The target is CRISPR system Cms protein Csm2, from bacteria.

Target sequence: MNNDLKNAIEIIIANADKADLLVQQADKIGKQLVSYPKREDRLSTSQIRALFGEVRQIEAQWNMGGQNAQQAFRRLVLLKPKLAYRARKERKPGVETLAEILIYAVDQVILEPDAVQRHSRFRHFVDFFEAILAYHKAHGGN

Starting minibinder sequence: MSPEQRRLDAEFDRLIDLMRRLNEELREAKEAGAPPAEVQRIQNLVRGAYQEYQTVNAKLIALEQ

Computed backbone of the complex, before any changes:
């Protein structure tokens, strides 16, 4: 993953008011995920949708507050090894690219020590992931 | 894409949007100090939508093969 994308992800996760950058990057990533010459190397919609469904459940748990929010944060952290394992098992450029991006985005949430700001970063992460899913589909992802 | 795949794909998108809306409602209810039973009701709706979402995705995976 190049430094321009890393910098963009850092800005997207940290800031509520960077919707233009979020949309621009999600569009670019979505297109990349369907652009591999071999069909088997491309990310399937079902793979990305399975991961995002879990993120929506974590979001609900986080919104409950208290111990539920603490459990939700732990589940988010544990997405990192899940993503890494999925990428190694699948050995496909599309899966590997998405996993790398999402792991880096999750790191930007984890780095925030303040609970209120960390929850805000998580919401930005959810928006980013949803936009990637939407653009992946818009660019013909199946 | 078959008509069944198109139908399931549309249902998948509906469920994603439903979960997004329910999560917004849950957050707003918590902020407004809604009764615990109301907060739990909304959480249960998200869980139900998630279960349906998993079923739809399993059907889509099966059709991709």
């Amino acid at each position: 993953m190049n430094n321009d994308l890393k910098n963009a992800i850092e800005i997207i996760i940290a800031n509520a008011d960077k919707a233009d950058l979020l949309v621009q990057q999600a569009d670019k990533i979505g297109k990349q995920l369907v652009s591999y010459p071999k069909r088997e190397d491309r990310l399937s919609t079902s793979q990305i949708r399975a991961l995002f469904g879990e993120v929506r459940q974590i979001e609900a748990q986080w919104n409950m507050g208290g111990q539920n929010a603490q459990q939700a944060f732990r589940r988010l952290v544990l997405l990192k090894p899940k993503l890494a394992y999925r990428a190694r098992k699948e050995r496909k450029p599309g899966v590997e690219t998405l996993a790398e991006i999402l792991i880096y985005a999750v790191d930007q949430v984890i780095l925030e020590p303040d609970a209120v700001q960390r929850h805000s970063r998580f919401r930005h992460f959810v928006d980013f992931f949803e936009a990637i899913l939407a653009y992946h589909k818009a660019h013909g992802g199946n | 894409m078959s008509p069944e795949q198109r139908r399931l794909d549309a249902e998948f998108d509906r469920l994603i949007d439903l979960m997004r809306r329910l999560n917004e409602e849950l957050r707003e209810a918590k902020e407004a100090g809604a009764p615990p039973a109301e907060v739990q009701r909304i959480q249960n709706l998200v869980r139900g939508a998630y279960q349906e979402y998993q079923t739809v995705n399993a059907k889509l995976i099966a059709l991709e093969q």

Every structure and every effect on binding described here comes from computation, not from experiment.

In the E64W variant, predicted recognition of the target is poorer than in the parent sequence, here the starting design. Binder E64, at the end of helix 2, hydrogen-bonds to target S46. The variant cannot be placed reliably on the target, so its contacts are unknown, but losing that bond is a plausible cost.

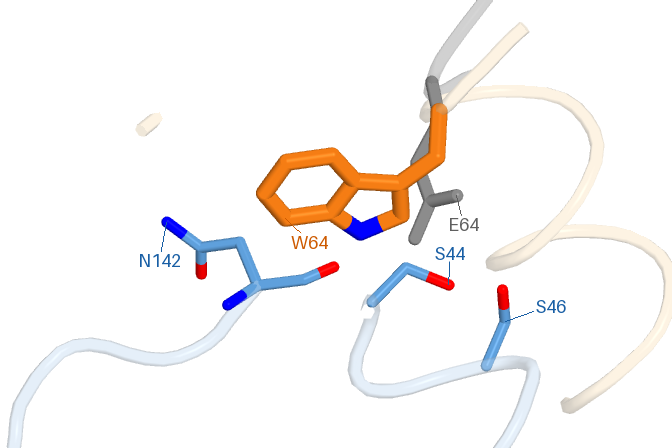
E64W overlaid on the parent's pose near target S44, S46 and N142, with the old side chain gray, the new one orange and target residues blue. Here and below, any dashes link polar atoms that lie close in one sampled model; the text follows the consensus of the predictions, so the two can differ.

Computationally, the binder carrying R27T binds less favorably than the parent sequence. Binder R27, on helix 1, lies near target R123, and threonine would remove that like-charge pairing. The variant has no dependable pose, however, and the original contacts do not explain the decline.

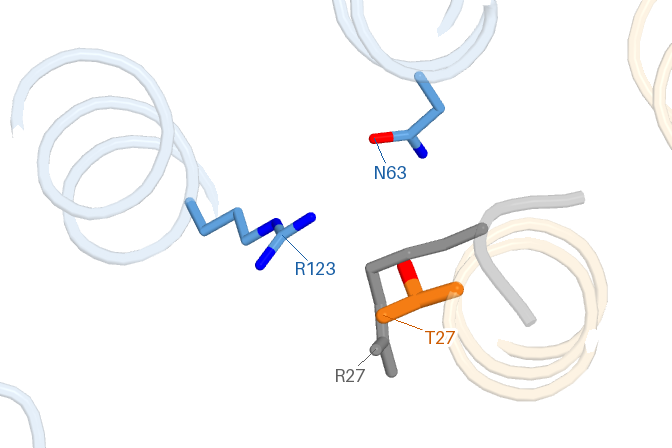
R27T with target N63 and R123.

With F12Y, binding is expected to stay about level with the parent sequence. Either ring rests against target R49 from helix 1, so the added hydroxyl seems to matter little. Elsewhere, binder Y53 gains a hydrogen bond to the backbone of target A50, while binder N57 loses its packing against target S46. F12 stays.

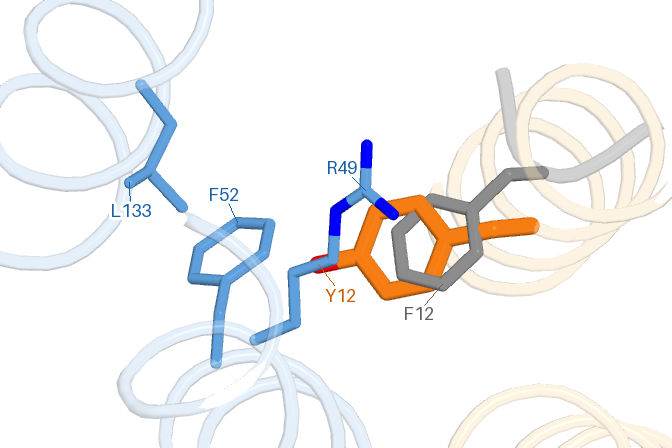
F12Y with target R49, F52 and L133.

If E64Q is tested, it is predicted to come out behind the parent sequence. Glutamine is similar in size to glutamate and could in principle still hydrogen-bond to target S46, yet the variant's placement is uncertain. Taken with E64W, this suggests that the carboxylate itself is useful.

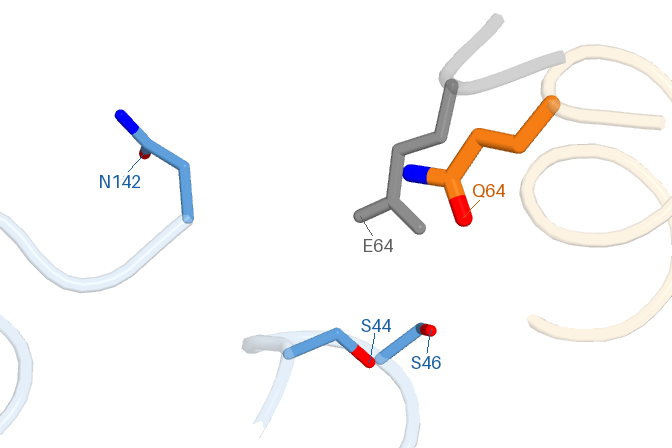
E64Q with target S44, S46 and N142.

In the N23T variant, modelled recognition is poorer than in the parent sequence. Binder N23, on helix 1, hydrogen-bonds to target E59 and N63 and to the backbone of target R56 and A60. No trustworthy pose emerges for the variant, but a short, branched threonine probably cannot reproduce the amide's network.

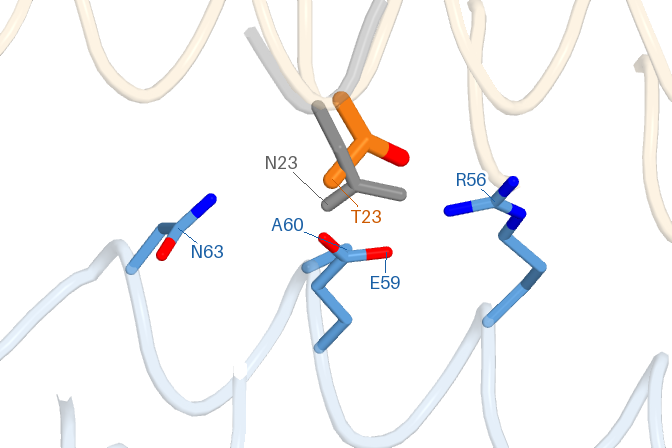
N23T with target R56, E59, A60 and N63.

The binder carrying D9Y is computed to bind less favorably than the parent sequence. Binder D9, early in helix 1, forms salt bridges with target R49 and K137. The new contacts cannot be assigned, though replacing an acid with a neutral ring likely sacrifices attraction to this basic patch.

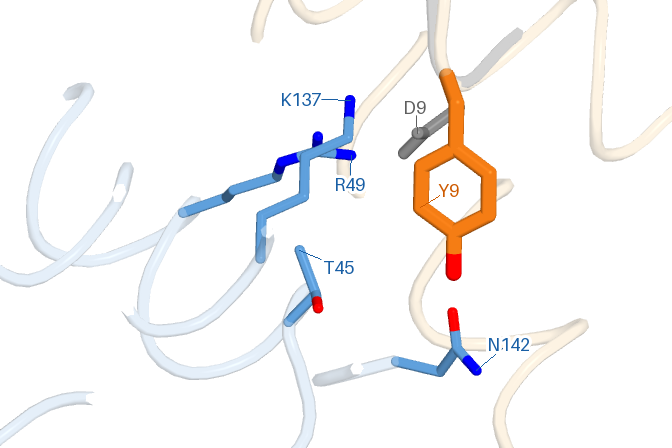
D9Y overlaid on the parent's pose near target T45, R49, K137 and N142.

Once M19W is introduced, binding is expected to decrease relative to the parent sequence. Binder M19 lays its flexible side chain against target R56 from helix 1. A rigid indole may be too bulky there, although the variant gives no reliable pose to confirm it.

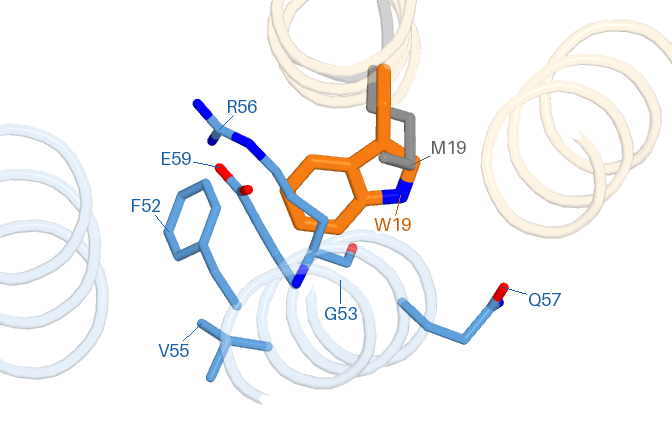
M19W overlaid on the parent's pose near target F52, G53, R56 and E59.

If I16E is tested, it is predicted to finish far ahead of the parent sequence. Binder I16, on helix 1, contacts target F52. Glutamate keeps that contact and adds a salt bridge to target R56, which apparently outweighs its proximity to the acidic target E130. Binder R27 also settles against target N63 and R123. The substitution is carried forward into the parent sequence.

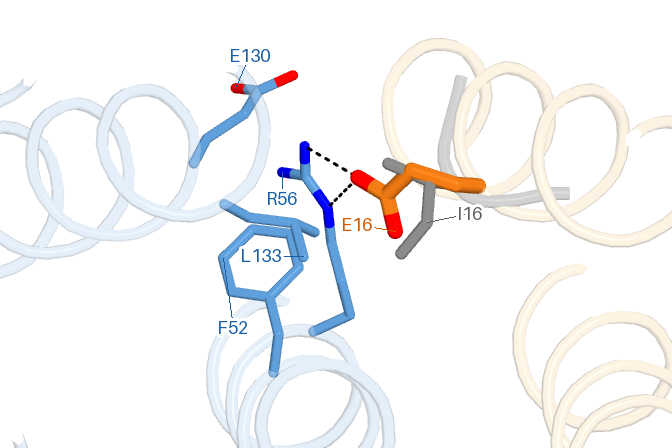
I16E with target F52, R56, E130 and L133.

In the Q43F variant, predicted recognition improves over the parent sequence. Binder Q43, on helix 2, touches target M64, whereas phenylalanine spreads across target A60, Q61 and M64. Broader coverage of this partly nonpolar surface probably explains the gain, even though binder N23 loses its backbone hydrogen bond to target N63 and binder R27 its packing with target R123. Q43F is kept alongside I16E.

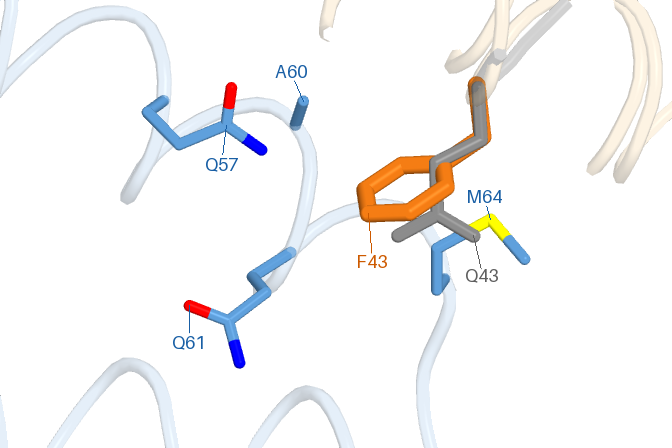
Q43F with target Q57, A60, Q61 and M64.

Computationally, the binder carrying K30Y binds comparably to the parent sequence. Binder K30, late in helix 1, leans on target M64 and hydrogen-bonds to its backbone. Tyrosine gives up the bond but covers target M64 and G65, and binder N23 regains its backbone bond to target N63. The changes appear to cancel, and K30 stays.

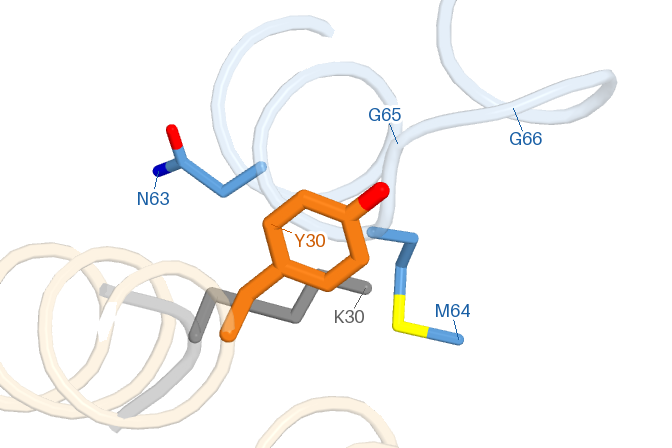
K30Y with target N63, M64, G65 and G66.

With R27E, binding is expected to fall sharply relative to the parent sequence. The like-charge pairing with target R123 becomes a salt bridge, but binder R20 loses its bridge to target E130, and binder Y53 its hydrogen bond to the backbone of target G53. Those losses may outweigh the local gain, a reason to judge a charge reversal across the whole interface.

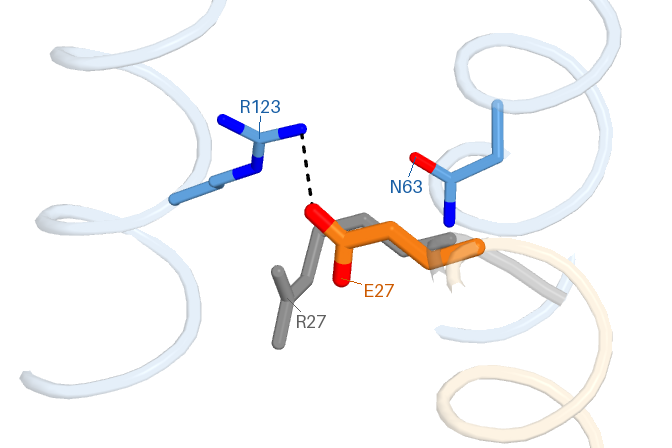
R27E with target N63 and R123.

If N57L is tested, it is predicted to come out about level with the parent sequence. Binder N57, on helix 2, contacts target S46 and hydrogen-bonds to its backbone. Leucine trades the bond for added contact with target A50. Meanwhile, binder D9 loses its bridge to target K137, and binder I61 its contact with target S46. The extra packing seems only to compensate, and N57 is retained.

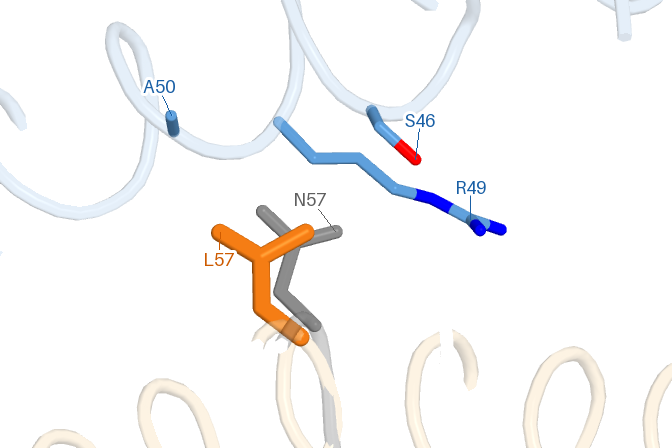
N57L with target S46, R49 and A50.

In the N23A variant, modelled recognition is far poorer than in the parent sequence. Alanine still sits against target E59 and A60, and its backbone bonds to target N63. However, the amide's hydrogen bonds to target E59 and the backbone of target R56 and A60 are gone. Together with N23T, this points to those bonds as an anchor.

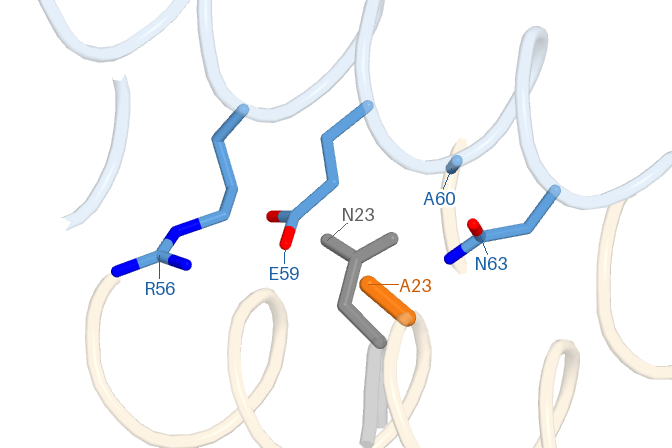
N23A with target R56, E59, A60 and N63.

The binder carrying F12L is computed to bind more favorably than the parent sequence. Leucine contacts target R49 as phenylalanine does, but nearby charges regroup. Binder E16 exchanges its bridge to target R56 for bridges to target R49 and K137 and escapes the like charge of target E130, while binder D9 loses its bridge to target K137. The smaller side chain may permit an arrangement that neither aromatic ring favors. F12L joins the parent sequence.

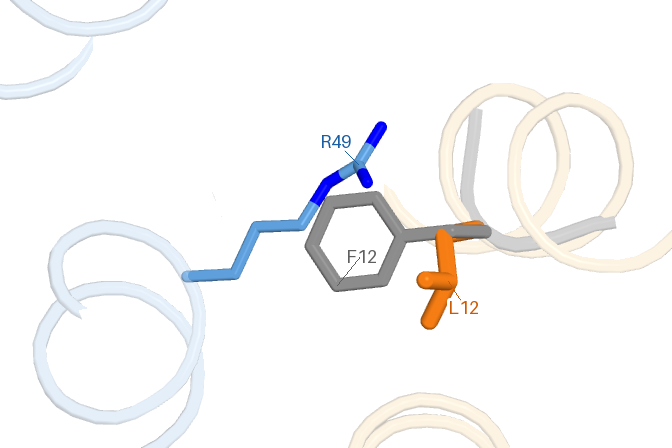
F12L with target R49.

Once L60E is introduced, binding is expected to stay roughly level with the parent sequence. Binder L60, on helix 2, only grazes target R49, while glutamate forms a salt bridge with it. That arginine already pairs with binder D9, D13 and E16, so another acid may add little. L60 stays.

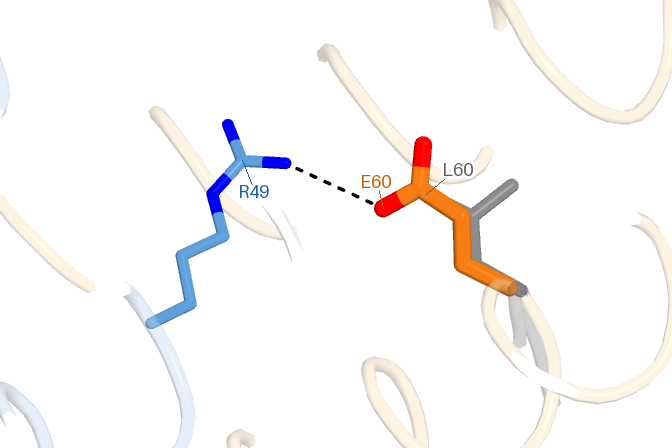
L60E with target R49.

If M19L is tested, it is predicted to roughly match the parent sequence. Leucine preserves methionine's contact with target R56, although binder N23 loses its hydrogen bond to target E59. Set beside M19W, this suggests that a medium-sized nonpolar side chain suffices. The substitution is not adopted.

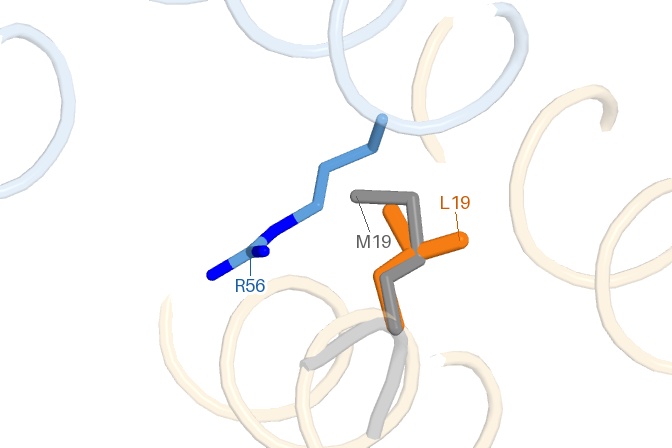
M19L with target R56.

In the F43Y variant, predicted recognition is about equal to that of the parent sequence. Tyrosine keeps the ring's contacts with target A60, Q61 and M64 and adds a hydrogen bond to target Q57. That bond may merely repay the cost of taking the hydroxyl out of water. F43 is retained.

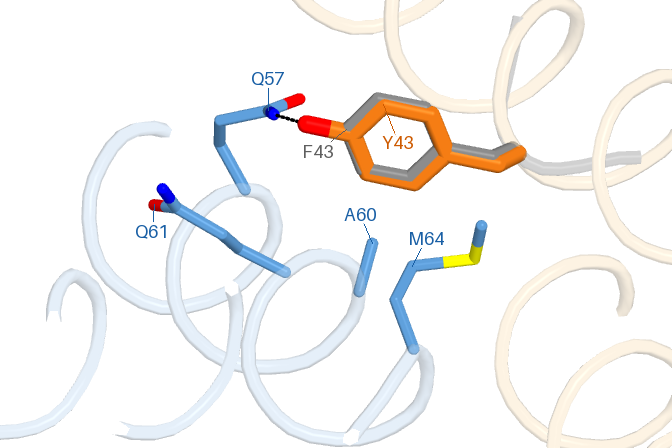
F43Y with target Q57, A60, Q61 and M64.

Computationally, the binder carrying D13I binds comparably to the parent sequence. Binder D13, on helix 1, forms salt bridges with target R49 and K137, which isoleucine scarcely reaches. Binder E16 also loses its bridge to target K137, but binder D9 regains one, suggesting that the neighboring acids can cover for each other. D13 stays.

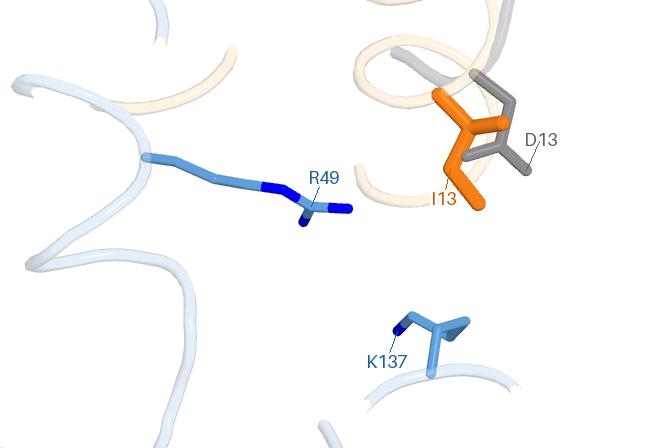
D13I with target R49 and K137.

The best design overall, predicted to bind far better than the start, is F12L+I16E+Q43F: MSPEQRRLDAELDRLEDLMRRLNEELREAKEAGAPPAEVQRIFNLVRGAYQEYQTVNAKLIALEQ

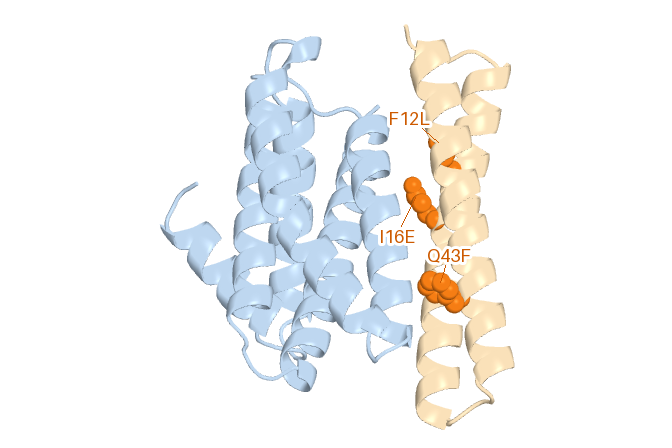
The whole final complex, with the target pale blue, the binder pale orange and the side chains that differ from the start as orange spheres.

The predictions favor a binder whose helix 1 presents acids to the target's basic R49, R56 and K137. Glutamate at binder position 16 brings the largest gain, supported by D9, while D13 is replaceable. Beside them, leucine is preferred to an aromatic ring at position 12, and methionine or leucine suits position 19. Binder N23 appears to anchor the interface through its amide, and phenylalanine or tyrosine at position 43 covers target A60, Q61 and M64.

The predictions also favor keeping binder R27, despite the nearby positive charge, and E64, although its bond to target S46 is absent from the final model. In the binder, they argue against tyrosine at position 9, tryptophan at 19, alanine or threonine at 23, and charge reversal at 27. An added salt bridge or hydrogen bond is not enough by itself, particularly where the target residue already has partners or other contacts are lost in exchange.